Tuning an antibody against a DUF1569 domain-containing protein

The starting design is an antibody Fv that sits on a mostly helical face of its target, a DUF1569 domain-containing protein. Every structure and effect described here is computed rather than measured.

Target: MRNLFEAAAVEEVKRRIARLRPDSERLWGEMSPAQALAHLSAQFEMIAGRTFPPRSMPGRLFGRLAKSILMSEKPIRRNMPTDKELIVNDDRDFDTERQKLQGMIDCFAENGPAGCTKHPHSFLGPLTPEEWARLMYKHVDHHLQQFGV

Starting design: VH: EVQLQESGPSLVKPSQTLSLTCSVTGDSVTIYLWSWIRKFPGNKLEYMGYIDYLGVTNYHPSLKSRISITRDTSKNQYYLQLNSVTTEDTATYYCASLWQGVWGAGTTVTVSS VL: DIVLTQSPATLSVTPGDSVSLSCRASQSISTSLHWYQQKSHESPRLLIKYATSLVSGIPSRFSGSGSGTDFTLSINSVETEDFGMYFCQQNSEFPLTFGGGTKLEIK

Structure prediction before any mutation:
Amino acid sequence: MRNLFEAAAVEEVKRRIARLRPDSERLWGEMSPAQALAHLSAQFEMIAGRTFPPRSMPGRLFGRLAKSILMSEKPIRRNMPTDKELIVNDDRDFDTERQKLQGMIDCFAENGPAGCTKHPHSFLGPLTPEEWARLMYKHVDHHLQQFGV
Amino acid sequence: EVQLQESGPSLVKPSQTLSLTCSVTGDSVTIYLWSWIRKFPGNKLEYMGYIDYLGVTNYHPSLKSRISITRDTSKNQYYLQLNSVTTEDTATYYCASLWQGVWGAGTTVTVSS
Amino acid sequence: DIVLTQSPATLSVTPGDSVSLSCRASQSISTSLHWYQQKSHESPRLLIKYATSLVSGIPSRFSGSGSGTDFTLSINSVETEDFGMYFCQQNSEFPLTFGGGTKLEIK
Repeated sequence: MRNLFEAAAVEEVKRRIARLRPDSERLWGEMSPAQALAHLSAQFEMIAGRTFPPRSMPGRLFGRLAKSILMSEKPIRRNMPTDKELIVNDDRDFDTERQKLQGMIDCFAENGPAGCTKHPHSFLGPLTPEEWARLMYKHVDHHLQQFGV
Repeated sequence: EVQLQESGPSLVKPSQTLSLTCSVTGDSVTIYLWSWIRKFPGNKLEYMGYIDYLGVTNYHPSLKSRISITRDTSKNQYYLQLNSVTTEDTATYYCASLWQGVWGAGTTVTVSS
Repeated sequence: DIVLTQSPATLSVTPGDSVSLSCRASQSISTSLHWYQQKSHESPRLLIKYATSLVSGIPSRFSGSGSGTDFTLSINSVETEDFGMYFCQQNSEFPLTFGGGTKLEIK
């Protein structure tokens, strides 16, 4: 499975982000392309230790099972729930959000495992740096597929 | 293409503050992660710390009490301050973006009376 | 702190030789190991990211391998422009650390 501690995976997702358009056709969900980019950026901020969403009760009960399934080779299911602090409902400038996300992906790869939060994922519980890198690849890929890129 | 250039004094007296500037061109200092690294006589490299795209810093533990890394987004520059220097701080100082593989040319600073 | 031990300290070769430079980490760092070249009077130049990924613009005679604690930079058929210092660097744990370097010099 690809992860964002691999240079080839970083280059792949950055090329795909560069193909995204403000008006790309949405294949599922309700976010605009700009909102999806902002949503992903918020997740990178959490992994960098900038936000600390609390553990959810469903995550305490089902997080280990969900982690095993989410970390498998299978894609993330469409319309999976997201943390409230990661929800983006407002209008966003597409070009600004695209540039921000591409920079954050580069920063994540440069910081490497050393830059990963030690705070547990609100739903999935504690993650290793490698599990964070896998999760982030899958999340970026999921939203890129959401818009056909 | 990103380019980095260090500037500052080449000679600093013991107990003074070393202040260096890194001028960034080709990209904004508000993107990526911007580092300071130094190379001692004898070719030993030490990672000193960084300032990231949000302005958040992280410093080598041995320097934490006397180092400060800051930025000025209007000038597209970031800075190193190292307080209370000794002769052991004599080194070539580099600013860098490690993932981009871009380093400044380096500036040699001698700490001497 | 993670210590990176590079060996040999100096490697004397003739252009055309193939060489391997070693970097050993004091604990497992998976593939979070990067290689730099620094020639005299130049700034460091990134060669390899994450143990094996060759940076765009770096000649294909350079390659990297290894994981865990033992890593190798290989140069197939050394050219005269390849002489200089080589450093490994890890980003598995903060503080980021560099190896002591290997000097590649002409025999």

Numbering is sequential along each chain. Antibody residues are marked VH or VL, and unmarked ones belong to the target. VH Trp99 lies against Ala7, Val10, Asp106, Ala109 and Glu110. CDR-H2 reaches Arg50, while VL meets Phe5 and the stretch from Ala109 to Ala114. Each trial is compared with the best design so far, called the reference.

Q: In CDR-L2, VL Ser53 only grazes Ala7. What does VL Ser53Phe do?

A: The modelled interaction gets stronger, and this becomes the reference. The ring rests on Ala7, Ala8 and Glu11, probably covering helix surface that serine is too small to reach.

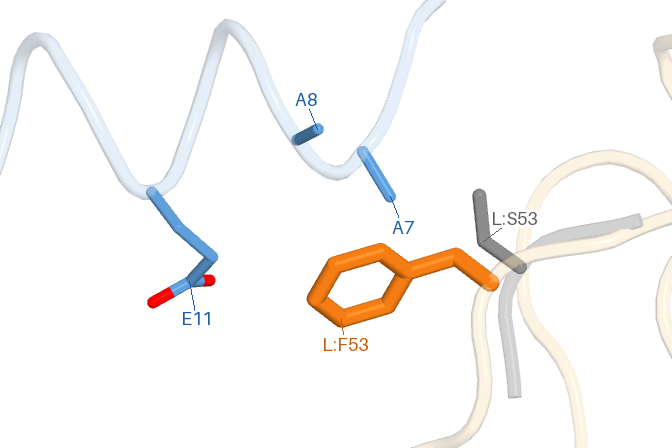
VL Ser53Phe, with the old side chain gray, the new one orange, and target Ala7, Ala8 and Glu11 blue. These views use one predicted model apiece and draw its polar contacts as dashes; some don't hold up in repeat predictions, and the text doesn't count them.

Q: In CDR-L3, VL Leu96 brushes Ala114. How does VL Leu96Glu fare?

A: The prediction hardly moves, so the reference stays. Glutamate only skims Glu110, and VH Leu33 and VL Asn91 lose their packing against Asn111.

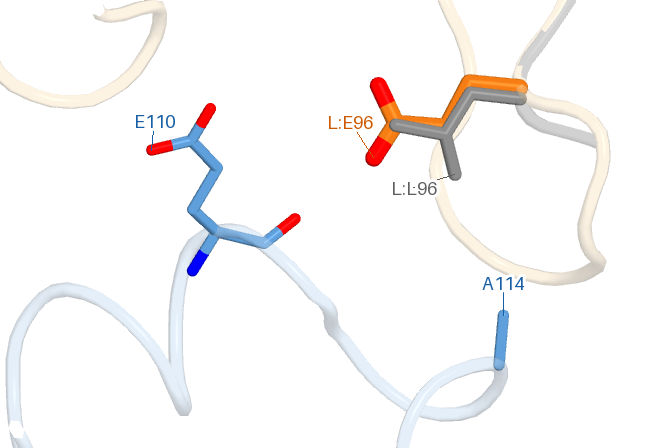
VL Leu96Glu beside target Glu110 and Ala114.

Q: VL Tyr50 in CDR-L2 lies against Phe5 and Ala109 and hydrogen-bonds to the Ala109 backbone. What follows from VL Tyr50Phe?

A: The mutation is predicted to weaken binding greatly, and the antibody cannot be placed reliably. Only the hydroxyl is removed, which suggests that its hydrogen bond is an anchor.

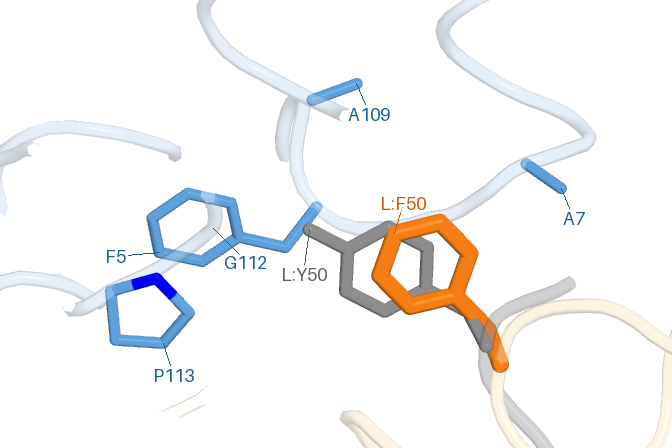
VL Tyr50Phe near target Phe5, Ala109 and Pro113.

Q: VL Thr31 in CDR-L1 grazes Phe5, VL Ser92 bonds backbone to backbone with Ala114, and VL Leu96 brushes Ala114. What about VL Thr31Asn/Ser92Tyr/Leu96Tyr?

A: This set comes out ahead in the prediction and is carried forward. VL Asn31 hydrogen-bonds to the Phe5 backbone, and VL Tyr92 keeps the backbone bond while resting on Pro113. VL Tyr96 bonds to the backbone and side chain of Asn111, which also gains VH Tyr50 as a partner. These additions seem to outweigh contacts lost by VL Asn91 and VH Leu54, though no single mutation can be credited.

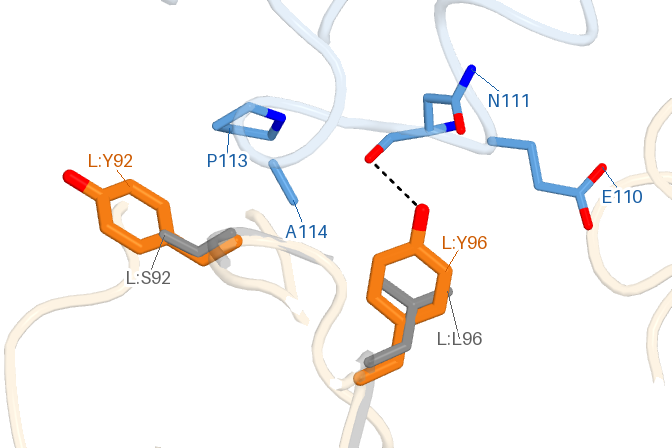
VL Ser92Tyr/Leu96Tyr with target Glu110, Asn111, Pro113 and Ala114.

Q: VH Leu33 in CDR-H1 sits against Glu110 and Asn111. What does VH Leu33His bring?

A: Predicted binding is about level, and the reference stands. Histidine touches Cys107 and hydrogen-bonds to Glu110 and Asn111, but VH Tyr50, VH Trp99 and VL Tyr96 lose bonds to that same pair, so the trade may cancel out.

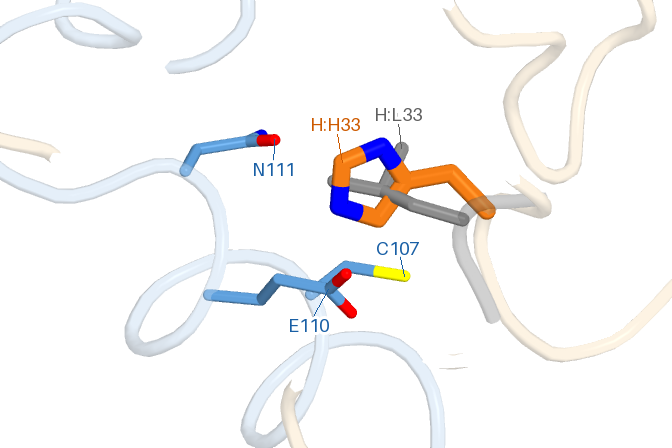
VH Leu33His with target Cys107, Glu110 and Asn111.

Q: VH Thr30 has no steady contact, VH Tyr32 skims Asp106 and Cys107, and VH Leu98 in CDR-H3 holds Glu110 through packing and a backbone hydrogen bond. How does VH Thr30Ser/Tyr32Phe/Leu98Ile compare?

A: It is expected to be a much weaker binder. VH Ser30 stays free and VH Phe32 meets Gly103 and Asp106, but VH Ile98 scarcely reaches Glu110. VH Trp99 loses Ala7, Val10 and its bond to Glu110. Isoleucine branches close to the backbone and may distort CDR-H3, although its effect is not isolated.

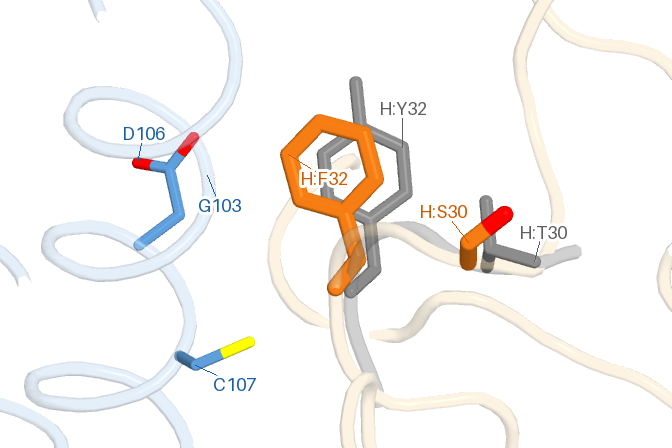
VH Thr30Ser/Tyr32Phe with target Gly103, Asp106 and Cys107.

Q: VH Tyr53 covers Met104 and Cys107, VL Asn91 bonds to the backbones of Ala109 and Glu110, and VL Phe94 grazes Ala114. What happens with VH Tyr53Phe plus VL Asn91Asp/Phe94Ile?

A: The variant falls far behind in the prediction, with no dependable placement. One possible cause is that aspartate cannot donate hydrogen bonds to backbone carbonyls as asparagine can.

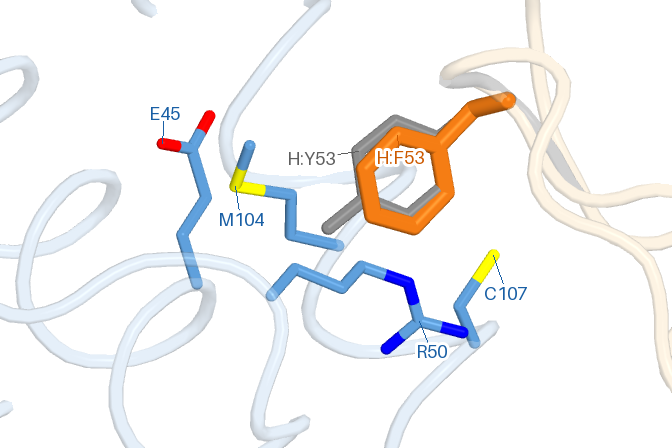
VH Tyr53Phe, overlaid on the reference pose, near target Glu45, Arg50, Met104 and Cys107.

Q: VL Asn31 bonds to Phe5, VL Phe53 covers Ala7, Ala8 and Glu11, and VL Tyr96 holds Asn111. What if VL Asn31Thr/Phe53Ser/Tyr96Leu restores the original residues?

A: The modelled interaction gets much weaker. VL Thr31 has no steady partner, while VL Ser53 and VL Leu96 make only glancing contacts. The three replaced residues appear to matter as a group.

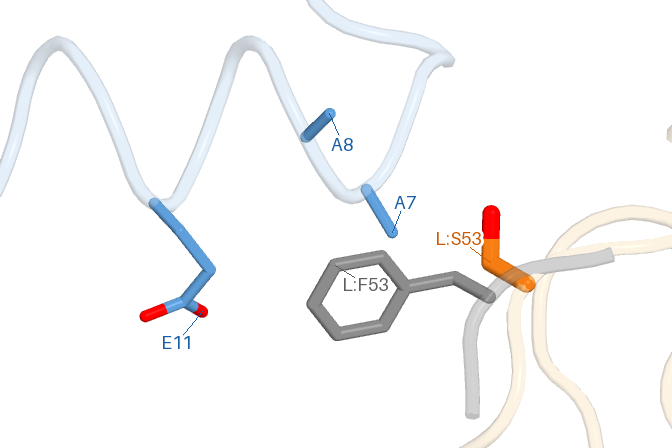
VL Phe53Ser with target Ala7, Ala8 and Glu11.

Q: VH Tyr32 skims Asp106 and Cys107. In CDR-H2, VH Asp52 forms a salt bridge with Arg50, which VH Leu54 also touches. Where does VH Tyr32Phe/Asp52Val/Leu54Phe land?

A: It is expected to enhance affinity and becomes the reference. VH Phe32 lies on Lys100, Gly103 and Met104, VH Val52 on Cys107, and VH Phe54 on Glu45, Ala48, Arg50 and Met104. VH Val29 and VH Thr30 now reach Gln99, and VH Tyr53 leaves Cys107 and bonds to Glu45. Broader packing plausibly more than repays the lost salt bridge.

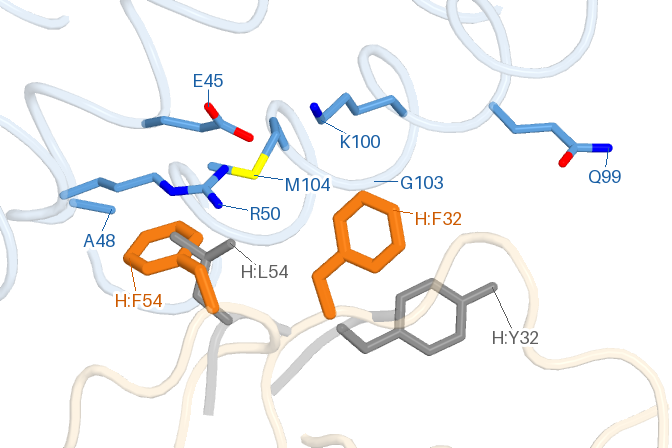
VH Tyr32Phe/Leu54Phe with target Glu45, Ala48, Arg50, Lys100, Gly103 and Met104.

Q: VH Phe32 rests on Lys100, Gly103 and Met104, VH Leu98 holds Glu110, and VL Tyr50 engages Phe5 and Ala109. What comes of VH Phe32Val/Leu98Asn plus VL Tyr50Arg?

A: Predicted binding weakens sharply, and the pose is uncertain. Given the earlier result at VL Tyr50, losing that residue may be enough, though the VH mutations could contribute.

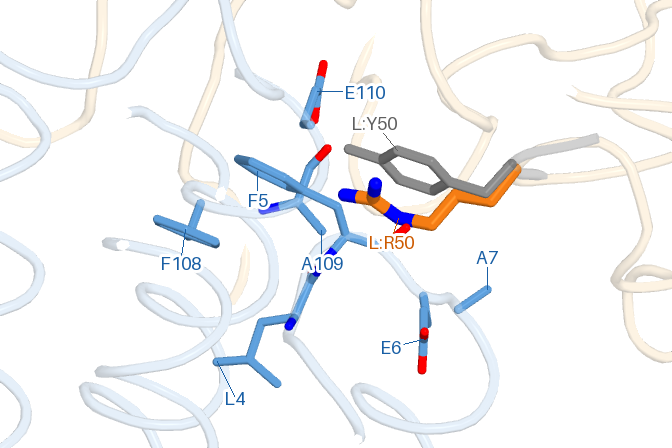
VL Tyr50Arg, overlaid on the reference pose, near target Phe5, Ala109 and Glu110.

Q: With VH Phe32 on Lys100, Gly103 and Met104, what does VH Phe32Tyr do alone?

A: The prediction is roughly a tie, so phenylalanine stays. Tyrosine keeps Lys100 and Gly103 but not Met104, and VH Tyr50 loses its bond to Asn111. The earlier gain therefore probably owes more to VH Asp52Val/Leu54Phe.

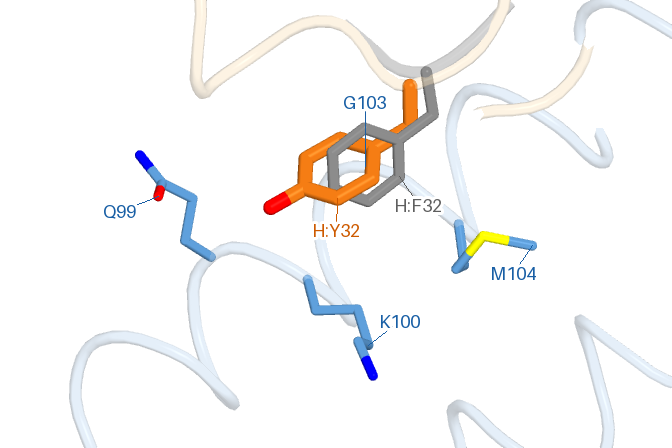
VH Phe32Tyr with target Gln99, Lys100, Gly103 and Met104.

Q: VH Leu33 touches Cys107 and Glu110, VH Gln100 in CDR-H3 hydrogen-bonds to Asp106, and VL Phe53 covers Ala7, Ala8 and Glu11. How about VH Leu33His/Gln100Arg plus VL Phe53Asn?

A: The combination is expected to reduce affinity. VH His33 again bonds to Glu110 and Asn111, but VH Arg100 merely brushes Asp106, and VL Asn53 keeps only Ala7. Histidine alone was neutral earlier, so the other two mutations are likelier causes.

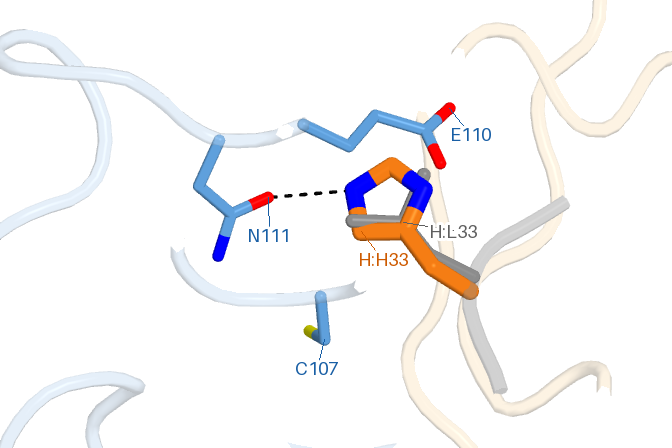
VH Leu33His beside target Cys107, Glu110 and Asn111.

Q: VH Tyr53 lies on Met104 and bonds to Glu45, Arg50 and Lys100. VL Tyr92 engages Pro113 and Ala114, and VL Phe94 grazes Ala114. What does VH Tyr53Lys plus VL Tyr92Arg/Phe94Met do?

A: It comes out far behind in the prediction. Replacing rings with flexible chains may cost packing, but without a trustworthy pose, contacts cannot explain the result.

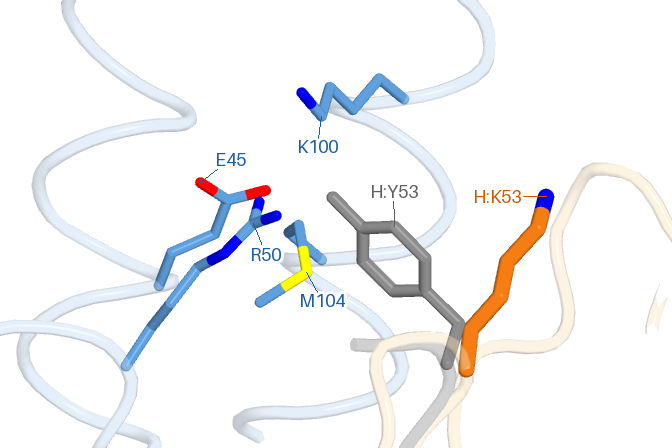
VH Tyr53Lys, overlaid on the reference pose, near target Glu45, Arg50, Lys100 and Met104.

Q: VH Tyr50 and VL Tyr96 both bond to Asn111, while VH Phe54 covers Glu45, Ala48, Arg50 and Met104. How does VH Tyr50His/Phe54Tyr plus VL Tyr96Glu fare?

A: It is expected to be a far weaker binder, and no reliable pose emerges. Disrupted bonding around Asn111 is a plausible reason, though the mutations cannot be separated.

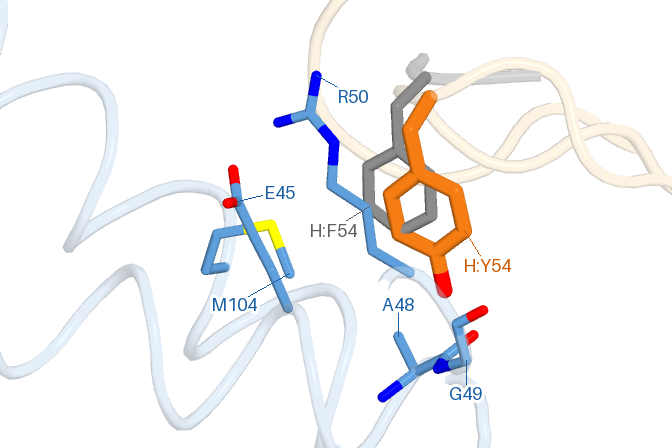
VH Phe54Tyr, overlaid on the reference pose, near target Glu45, Ala48, Arg50 and Met104.

The best design carries VH Tyr32Phe/Asp52Val/Leu54Phe and VL Thr31Asn/Ser53Phe/Ser92Tyr/Leu96Tyr. Its interface is modelled with confidence, and it is predicted to bind much more strongly than the starting design.

Final design: VH: EVQLQESGPSLVKPSQTLSLTCSVTGDSVTIFLWSWIRKFPGNKLEYMGYIVYFGVTNYHPSLKSRISITRDTSKNQYYLQLNSVTTEDTATYYCASLWQGVWGAGTTVTVSS VL: DIVLTQSPATLSVTPGDSVSLSCRASQSISNSLHWYQQKSHESPRLLIKYATFLVSGIPSRFSGSGSGTDFTLSINSVETEDFGMYFCQQNYEFPYTFGGGTKLEIK

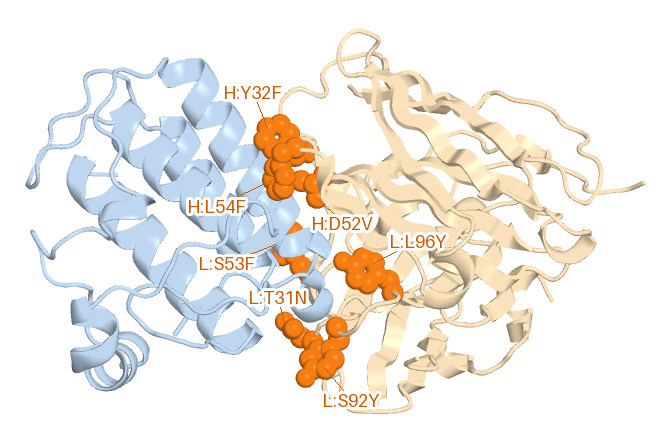
The final complex, with the target pale blue, the binder pale orange, and side chains that differ from the start as orange spheres.

The predictions favor a preserved core around Ala109 and Glu110, made of VH Leu98, VH Trp99, VL Asn91 and, most clearly, VL Tyr50 with its hydroxyl. Beside it, they favor an aromatic ring at VL 53 over Ala7, Ala8 and Glu11. Grouped mutations support hydrophobic residues at VH 52 and 54 flanking VH Tyr53, asparagine at VL 31, and tyrosines at VL 92 and 96 facing Pro113 and Asn111. VH 32 tolerates phenylalanine or tyrosine, and VH 33 leucine or histidine. The predictions argue against removing hydrogen-bond donors that reach the target's backbone, and against combinations that replace contacting rings with small or charged side chains.